# Editing a minibinder against a RelE/ParE family toxin

The target is a RelE/ParE family toxin from a type II toxin-antitoxin system in Bacteroidota.

Target sequence: MNYIVELFPKARLELLEARLWYEEQQQGLGKRFKEEVFRKIDLIQNNPLHYPLKKGLREAQTEVFPYLIVYKVVKSRNMIVIVSIFHTSRHPKKKH

Starting binder, 93 residues: NLEKSRNGGLTPAEKAKRDDEQLFHMIRAFNVLIPTIKSPEIKQLLMKAFVKALQDPEGVKDLIKELKKVNEKEPNPYIEELIKLAEEYLASQ

Modelled complex:
């Protein structure tokens, strides 16, 4: 059963802004950033409950770029809502 | 069946499906609403409030309060629709 992925307005804006910023830093970097984000979204789509649940939302971290993909699973509609894509420097680092 | 009576005649699975349906309609209404907001500051406020509403019912209460404040200053039928849906969702929790 395949989940349908929708990007929330906040996430759409954040993705666009980050992509443009990376492309301005280096030609092609914004494209690579977008590709990594959508690769992670594909992983989320294949296993929506895999990533940690925090306060009702799930969080999946990108690998090369320092971003956190925050999403909500709506099971009855087989829908994943990507609510935010934001820089992890604004998120507490992992503690030991 | 006492459990069905408390849930308005719904099993736990049926209630979960109704909750998901109500949440879906709130999400759609929010996606329609946001482009109609002219103020960037109000747009950001509502986006943050809606993310919190997805987390728990306390967030839904806060969302309703913020929506009503915005609507009093500048009436908006899309805000009114989301308030209605959010109140219905909250009442069923």
């Amino acid at each position: 059963m395949n989940y349908i992925v929708e990007l929330f307005p906040k996430a759409r804006l954040e993705l666009l802004e980050a992509r443009l910023w990376y492309e301005e830093q280096q030609q092609g970097l914004g494209k690579r950033f977008k590709e990594e984000v959508f690769r992670k979204i594909d992983l989320i789509q294949n296993n929506p409950l895999h990533y940690p649940l925090k306060k009702g939302l799930r969080e999946a971290q990108t690998e090369v770029f320092p971003y956190l993909i925050v999403y909500k699973v709506v099971k009855s509609r087989n829908m994943i809502v990507i609510v935010s894509i934001f820089h992890t420097s604004r998120h507490p680092k992992k503690k030991h | 069946n006492l459990e069905k009576s408390r849930n308005g005649g719904l099993t736990p699975a049926e209630k979960a499906k109704r909750d998901d349906e109500q949440l879906f309609h709130m999400i759609r209404a929010f996606n329609v609403l946001i482009p109609t907001i002219k103020s960037p500051e109000i747009k950001q406020l509502l986006m943050k409030a809606f993310v919190k509403a997805l987390q728990d019912p306390e967030g839904v209460k806060d969302l309703i309060k913020e929506l009503k404040k915005v609507n009093e200053k500048e009436p908006n039928p899309y805000i009114e629709e989301l308030i209605k849906l959010a109140e219905e969702y909250l009442a069923s929790q």

The site on the target spans a helix (P9, K10, L13, E14), strands (E6, K72, V74, M79, V81, V83) and loops (F8, K54, K55, L57, K75, S76, R77). The binder faces it with helices 2 and 3.

All structures and binding outcomes here are computed predictions, not experimental measurements. Each candidate is made from, and compared with, the best design so far, called the incumbent. Edits are always to the binder, and target residues are marked as such.

## Q55K

Problem: Q55, in helix 3, hydrogen-bonds to the backbone of target K55 and rests against target K55 and L57. How does Q55K fare?

Solution: The edit is expected to reduce affinity, so the starting design stays. The candidate has no reliable placement on the target, perhaps because it brings positive charge to a lysine-bearing loop.

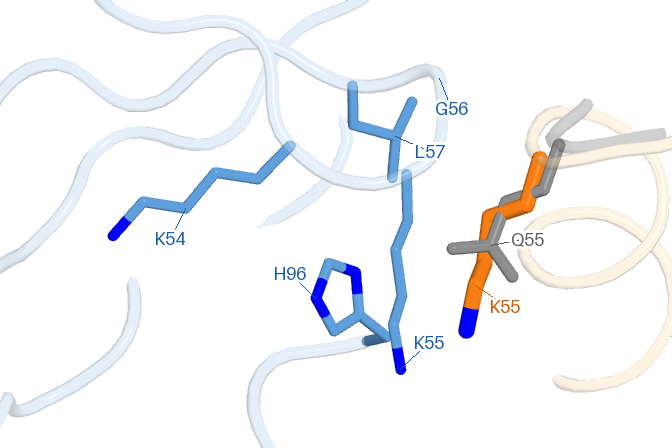
Q55K, with the old side chain gray, the new one orange, and target K54, K55, L57 and H96 blue. Each close-up shows one of several predicted models, with close polar atoms joined by dashes; a bond that most other predictions lack is treated as absent in the text.

## F24N and N31V

Problem: In helix 2, F24 lies against target R77 and M79, while N31 grazes target E6, F8 and P9. What follows from F24N with N31V?

Solution: A large drop in affinity is expected, and the pair is dropped. No dependable binding arrangement emerges. Losing the aromatic ring may cost packing, but this candidate cannot separate the two edits.

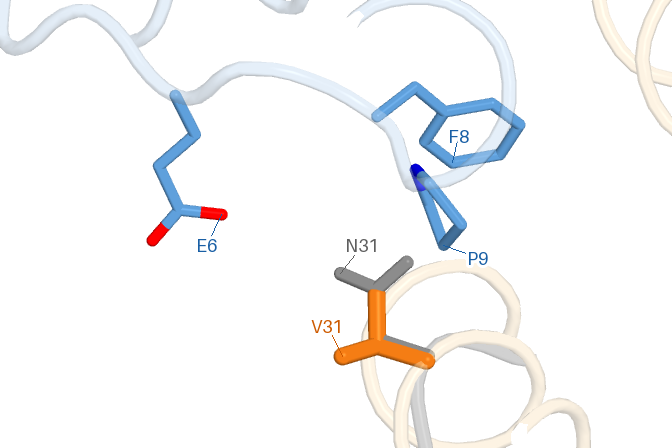
N31V laid onto the earlier design's pose, near target E6, F8 and P9.

## F24Y

Problem: F24Y adds a hydroxyl to the ring that meets target R77 and M79. What is its effect?

Solution: It is expected to enhance affinity, and this candidate becomes the incumbent. Y24 keeps both contacts, and binder R28 gains a salt bridge with target E6. Tyrosine plausibly preserves the packing while offering a polar edge that suits the neighboring arginine.

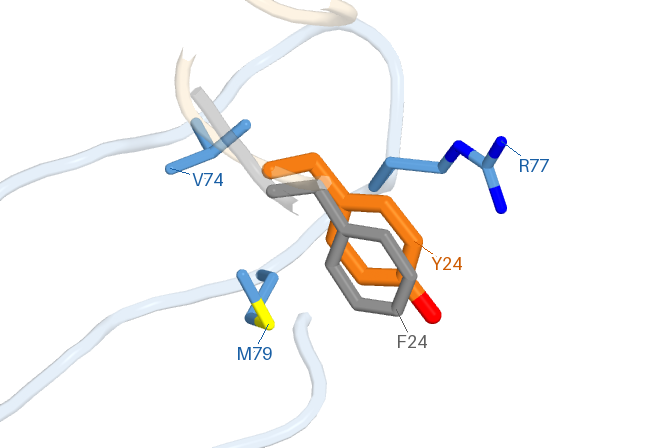
F24Y beside target V74, R77 and M79.

## V51M

Problem: V51, in helix 3, sits against target F8 and V83. What happens when V51M lengthens it?

Solution: Predicted affinity falls sharply, so valine stays. The binder cannot be placed with confidence, which suggests that this hydrophobic spot has little room for a longer side chain.

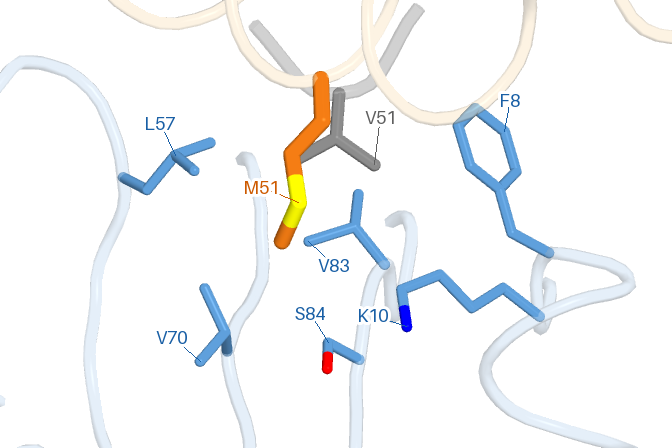
V51M among target F8, K10, L57 and V83.

## E21L and L54Q

Problem: E21, in helix 2, touches target S76 and R77, with a hydrogen bond to the first and a salt bridge to the second. The backbone of L54, in helix 3, hydrogen-bonds to target K72. How do E21L and L54Q fare?

Solution: Together they are expected to reduce affinity greatly, and neither is kept. The binder docks differently: L21 has no stable partner, and Q54 contacts target R12 and hydrogen-bonds to its backbone. Losing either a polar anchor or a hydrophobic side chain could underlie the shift.

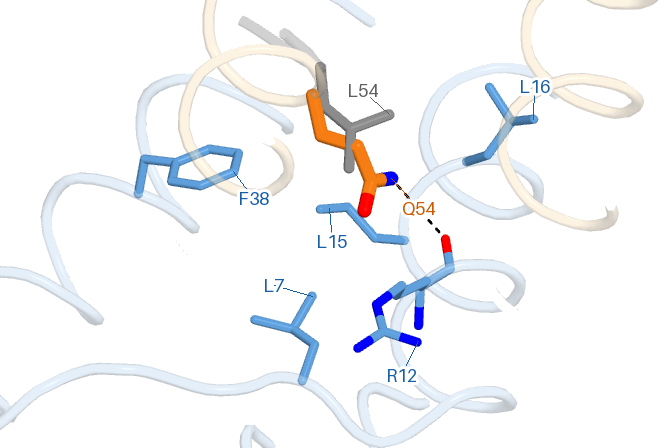
L54Q, with the old binder laid onto the new pose, near target L7, R12, L15 and L16.

## Q55M

Problem: Q55M replaces the amide that hydrogen-bonds to the backbone of target K55 with a nonpolar group. What results?

Solution: Affinity is expected to decline, and the incumbent stands. M55 touches target K55, L57 and H96 but makes no hydrogen bond. Since lysine also does worse, glutamine's neutral, polar tip seems to suit this loop.

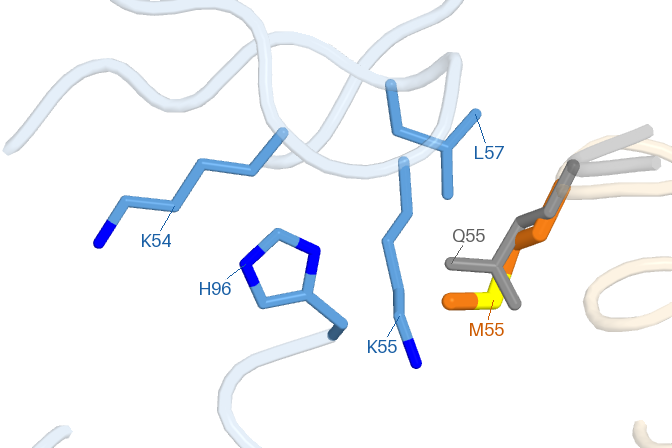
Q55M beside target K54, K55, L57 and H96.

## V51I and P77E

Problem: V51 contacts target F8 and V83, whereas P77, in helix 5, has no lasting contact with the target. What do V51I and P77E do?

Solution: The pair is expected to reduce affinity and is set aside. I51 keeps valine's partners, E77 finds none, and binder I27 gains contact with target F8. These contacts do not explain the decline.

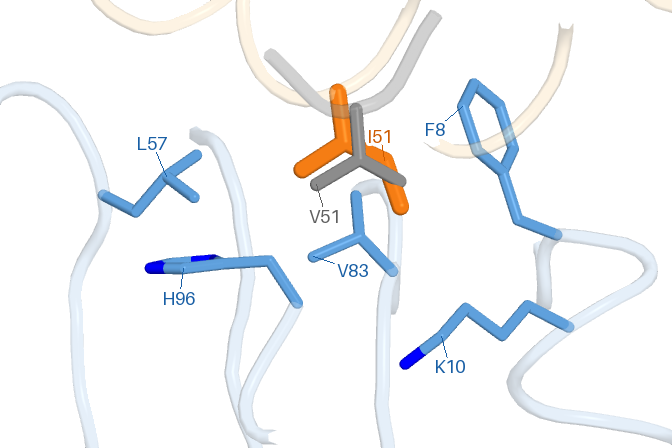
V51I among target F8, K10, L57 and V83.

## H25Y and M47L

Problem: H25, in helix 2, only brushes target R77. M47, in helix 3, lies across target P9, K10 and L13. What is the result of H25Y with M47L?

Solution: Much lower affinity is predicted, leaving the incumbent in place. Y25 hydrogen-bonds to target R77, while L47 keeps target P9 and K10 but loses L13. The lost packing may outweigh the new bond, though either edit could be responsible.

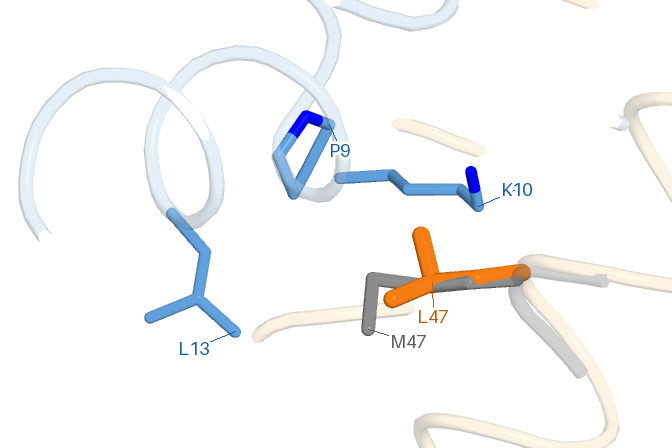
M47L beside target P9, K10 and L13.

## D20I and L54Y

Problem: D20, in helix 2, touches target V74 and S76 and hydrogen-bonds to the backbone of target K75 and S76. L54 bonds through its backbone to target K72. How do D20I and L54Y fare?

Solution: They are expected to reduce affinity severely and are discarded. No trustworthy pose is found. Isoleucine cannot reproduce aspartate's side-chain hydrogen bonds, and tyrosine may crowd the target strand, but their separate effects are unknown.

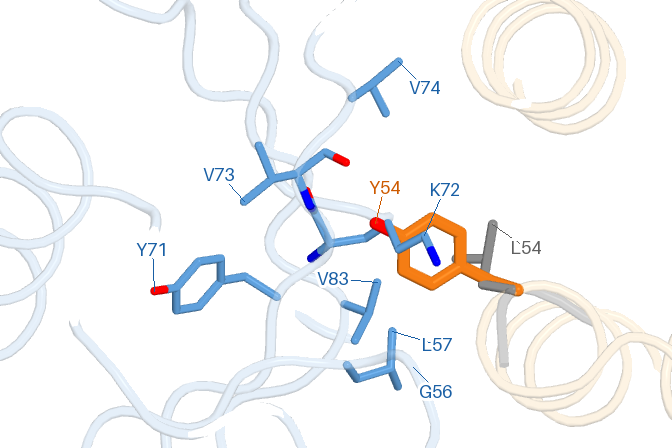
L54Y laid onto the earlier design's pose, near target L57, K72, V74 and V83.

## I27R

Problem: I27, in helix 2, lightly touches target V74, M79 and V81. What does I27R do?

Solution: A steep loss of affinity is expected, so isoleucine remains. The binder's placement becomes uncertain, probably because a long, charged side chain is costly to bury against this hydrophobic patch.

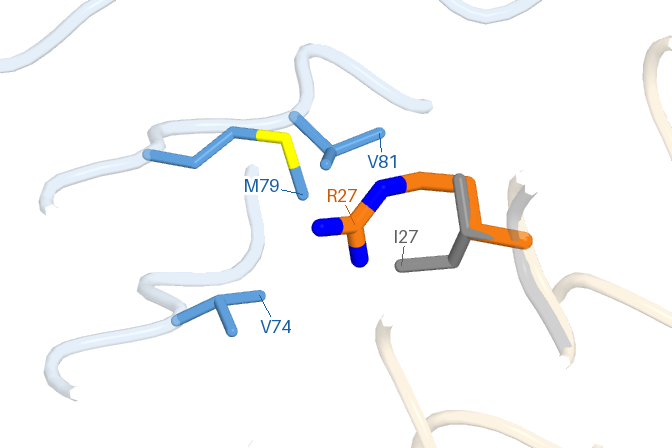
I27R laid onto the earlier design's pose, near target V74, M79 and V81.

## N31V

Problem: N31 makes glancing contact with target E6, F8 and P9. What happens with N31V alone?

Solution: This edit by itself is expected to reduce affinity greatly, and it is not kept. V31 still skims target E6 and F8. So small a change in contacts explains little, though a polar amide may suit the target's glutamate better than a branched hydrocarbon does.

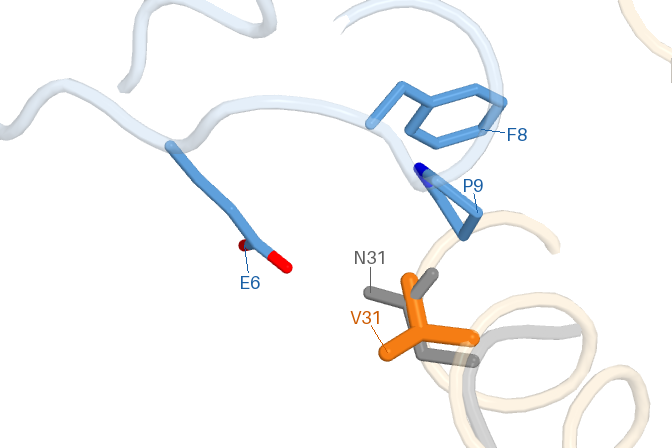
N31V beside target E6, F8 and P9.

## M47F

Problem: M47 spans target P9, K10 and L13. How does the aromatic ring of M47F compare?

Solution: Expected affinity goes down, and methionine stays. F47 meets target F8 and K10 but loses P9 and L13, while binder F30 loses its contact with target F8. The rigid ring may compete with F30 for that surface.

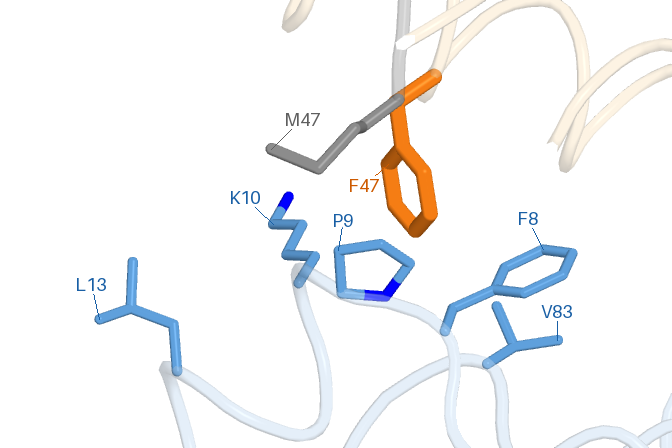
M47F among target F8, P9, K10 and L13.

## F30Y

Problem: F30, in helix 2, leans on target F8. What follows from F30Y?

Solution: Enhanced affinity is expected, and F30Y joins F24Y in the incumbent. Y30 covers both target F8 and P9. Binder I27 and L54 gain contact with target F8, and binder V51 with target H96. The likely benefit is closer packing around the target's aromatic ring.

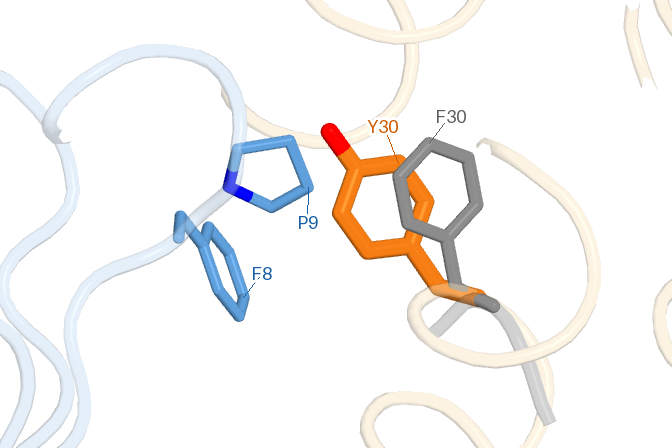
F30Y beside target F8 and P9.

## L23I and K48D

Problem: L23, in helix 2, just reaches target K72, and K48, in helix 3, has no consistent target partner. What do L23I and K48D do?

Solution: The pair is expected to enhance affinity, and both edits carry forward. I23 remains marginal, while D48 forms a salt bridge with target K10. Binder M47 gains packing against target L13, binder V51 trades target H96 for K10, and binder Q55 loses its hydrogen bond to the target backbone. Turning charge repulsion into attraction is a plausible reason, although neither edit is tested alone.

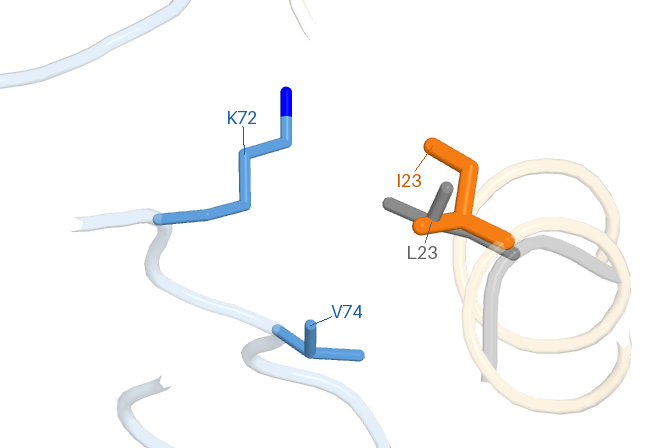
L23I near target K72 and V74.

## K17F and Q44W

Problem: K17, in helix 2, grazes target S76, and Q44, in helix 3, grazes target K10. How do K17F and Q44W fare?

Solution: Predicted affinity rises, making this candidate the incumbent. F17 rests on target S76 and W44 on target L13, and binder E21 also gains packing against target S76. The rings probably extend the interface at its edges, but the credit cannot be divided between them.

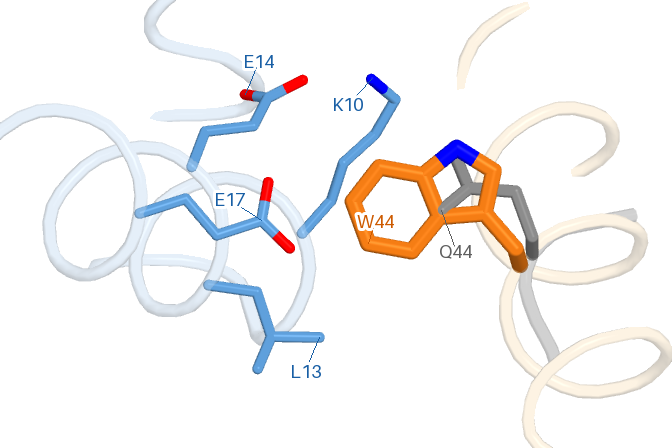
Q44W among target K10, L13, E14 and E17.

## M47L

Problem: With W44 now nearby, M47 still contacts target P9, K10 and L13. What does M47L do alone?

Solution: It is expected to reduce affinity sharply, so the incumbent holds. L47 again touches target P9 and K10 and misses L13. Leucine is similarly hydrophobic, but its shorter, branched shape apparently lacks methionine's reach.

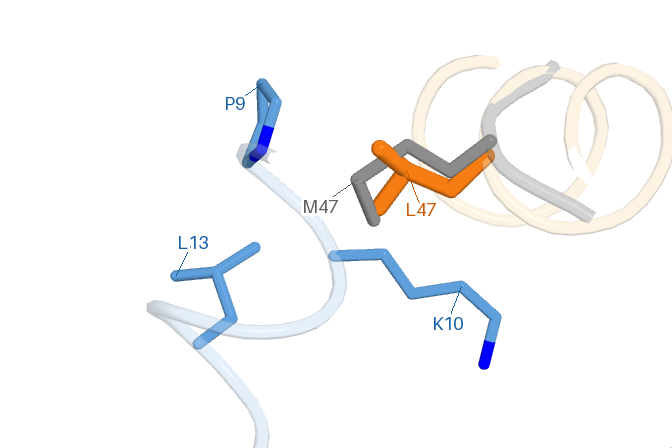
M47L with target P9, K10 and L13.

## M47R

Problem: M47R places a long, charged side chain where methionine meets target P9, K10 and L13. What results?

Solution: Affinity is expected to fall greatly, and M47 is retained. The candidate has no convincing placement. Length alone seems insufficient, as arginine would bring positive charge onto a nonpolar surface beside target K10.

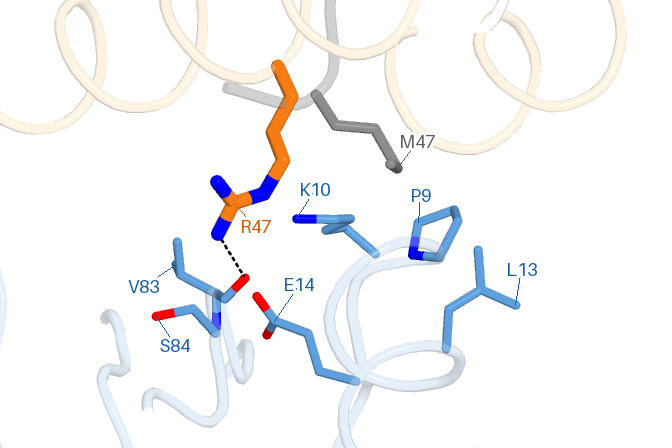
M47R among target P9, K10, L13 and E14.

## The final design and what the target wants

The best design overall is the candidate that adds K17F and Q44W to F24Y, F30Y, L23I and K48D. Its interface is confidently modelled, and its predicted affinity is far better than that of the starting binder.

Final sequence: NLEKSRNGGLTPAEKAFRDDEQIYHMIRAYNVLIPTIKSPEIKWLLMDAFVKALQDPEGVKDLIKELKKVNEKEPNPYIEELIKLAEEYLASQ

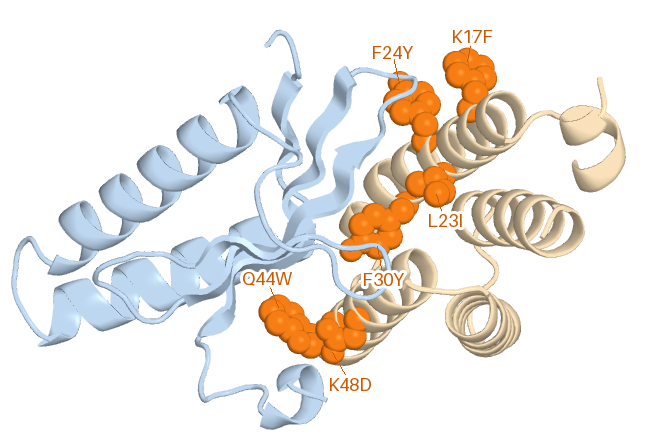
The final complex, with the target pale blue, the binder pale orange, and side chains that differ from the start as orange spheres.

The predictions favor a closely fitted hydrophobic center, with binder I27, Y30, F50 and L54 around target F8, and binder Y30 and I34 on target P9. They prefer flexible, unbranched methionine at binder position 47, spanning target P9, K10 and L13, and compact valine at 51, against target V83. Tyrosine does better than phenylalanine at both 24 and 30.

Around that center, they favor matched polar groups: binder D20 on the backbone of target K75 and S76, binder E21 with target S76 and R77, binder N31 hydrogen-bonded to target E6, and binder D48 paired with target K10. Glutamine is preferred at binder position 55, though its hydrogen bond is absent from the final model, and aromatic rings at 17 and 44 cover the edges. Support for positions 17, 20, 21, 44 and 48 comes only from paired edits.

The predictions argue against positive charge at binder positions 27, 47 and 55, leucine or phenylalanine at 47, methionine at 51 or 55, and valine at 31. Even a residue that only brushes the target, as binder I27 and N31 initially do, can be costly to replace.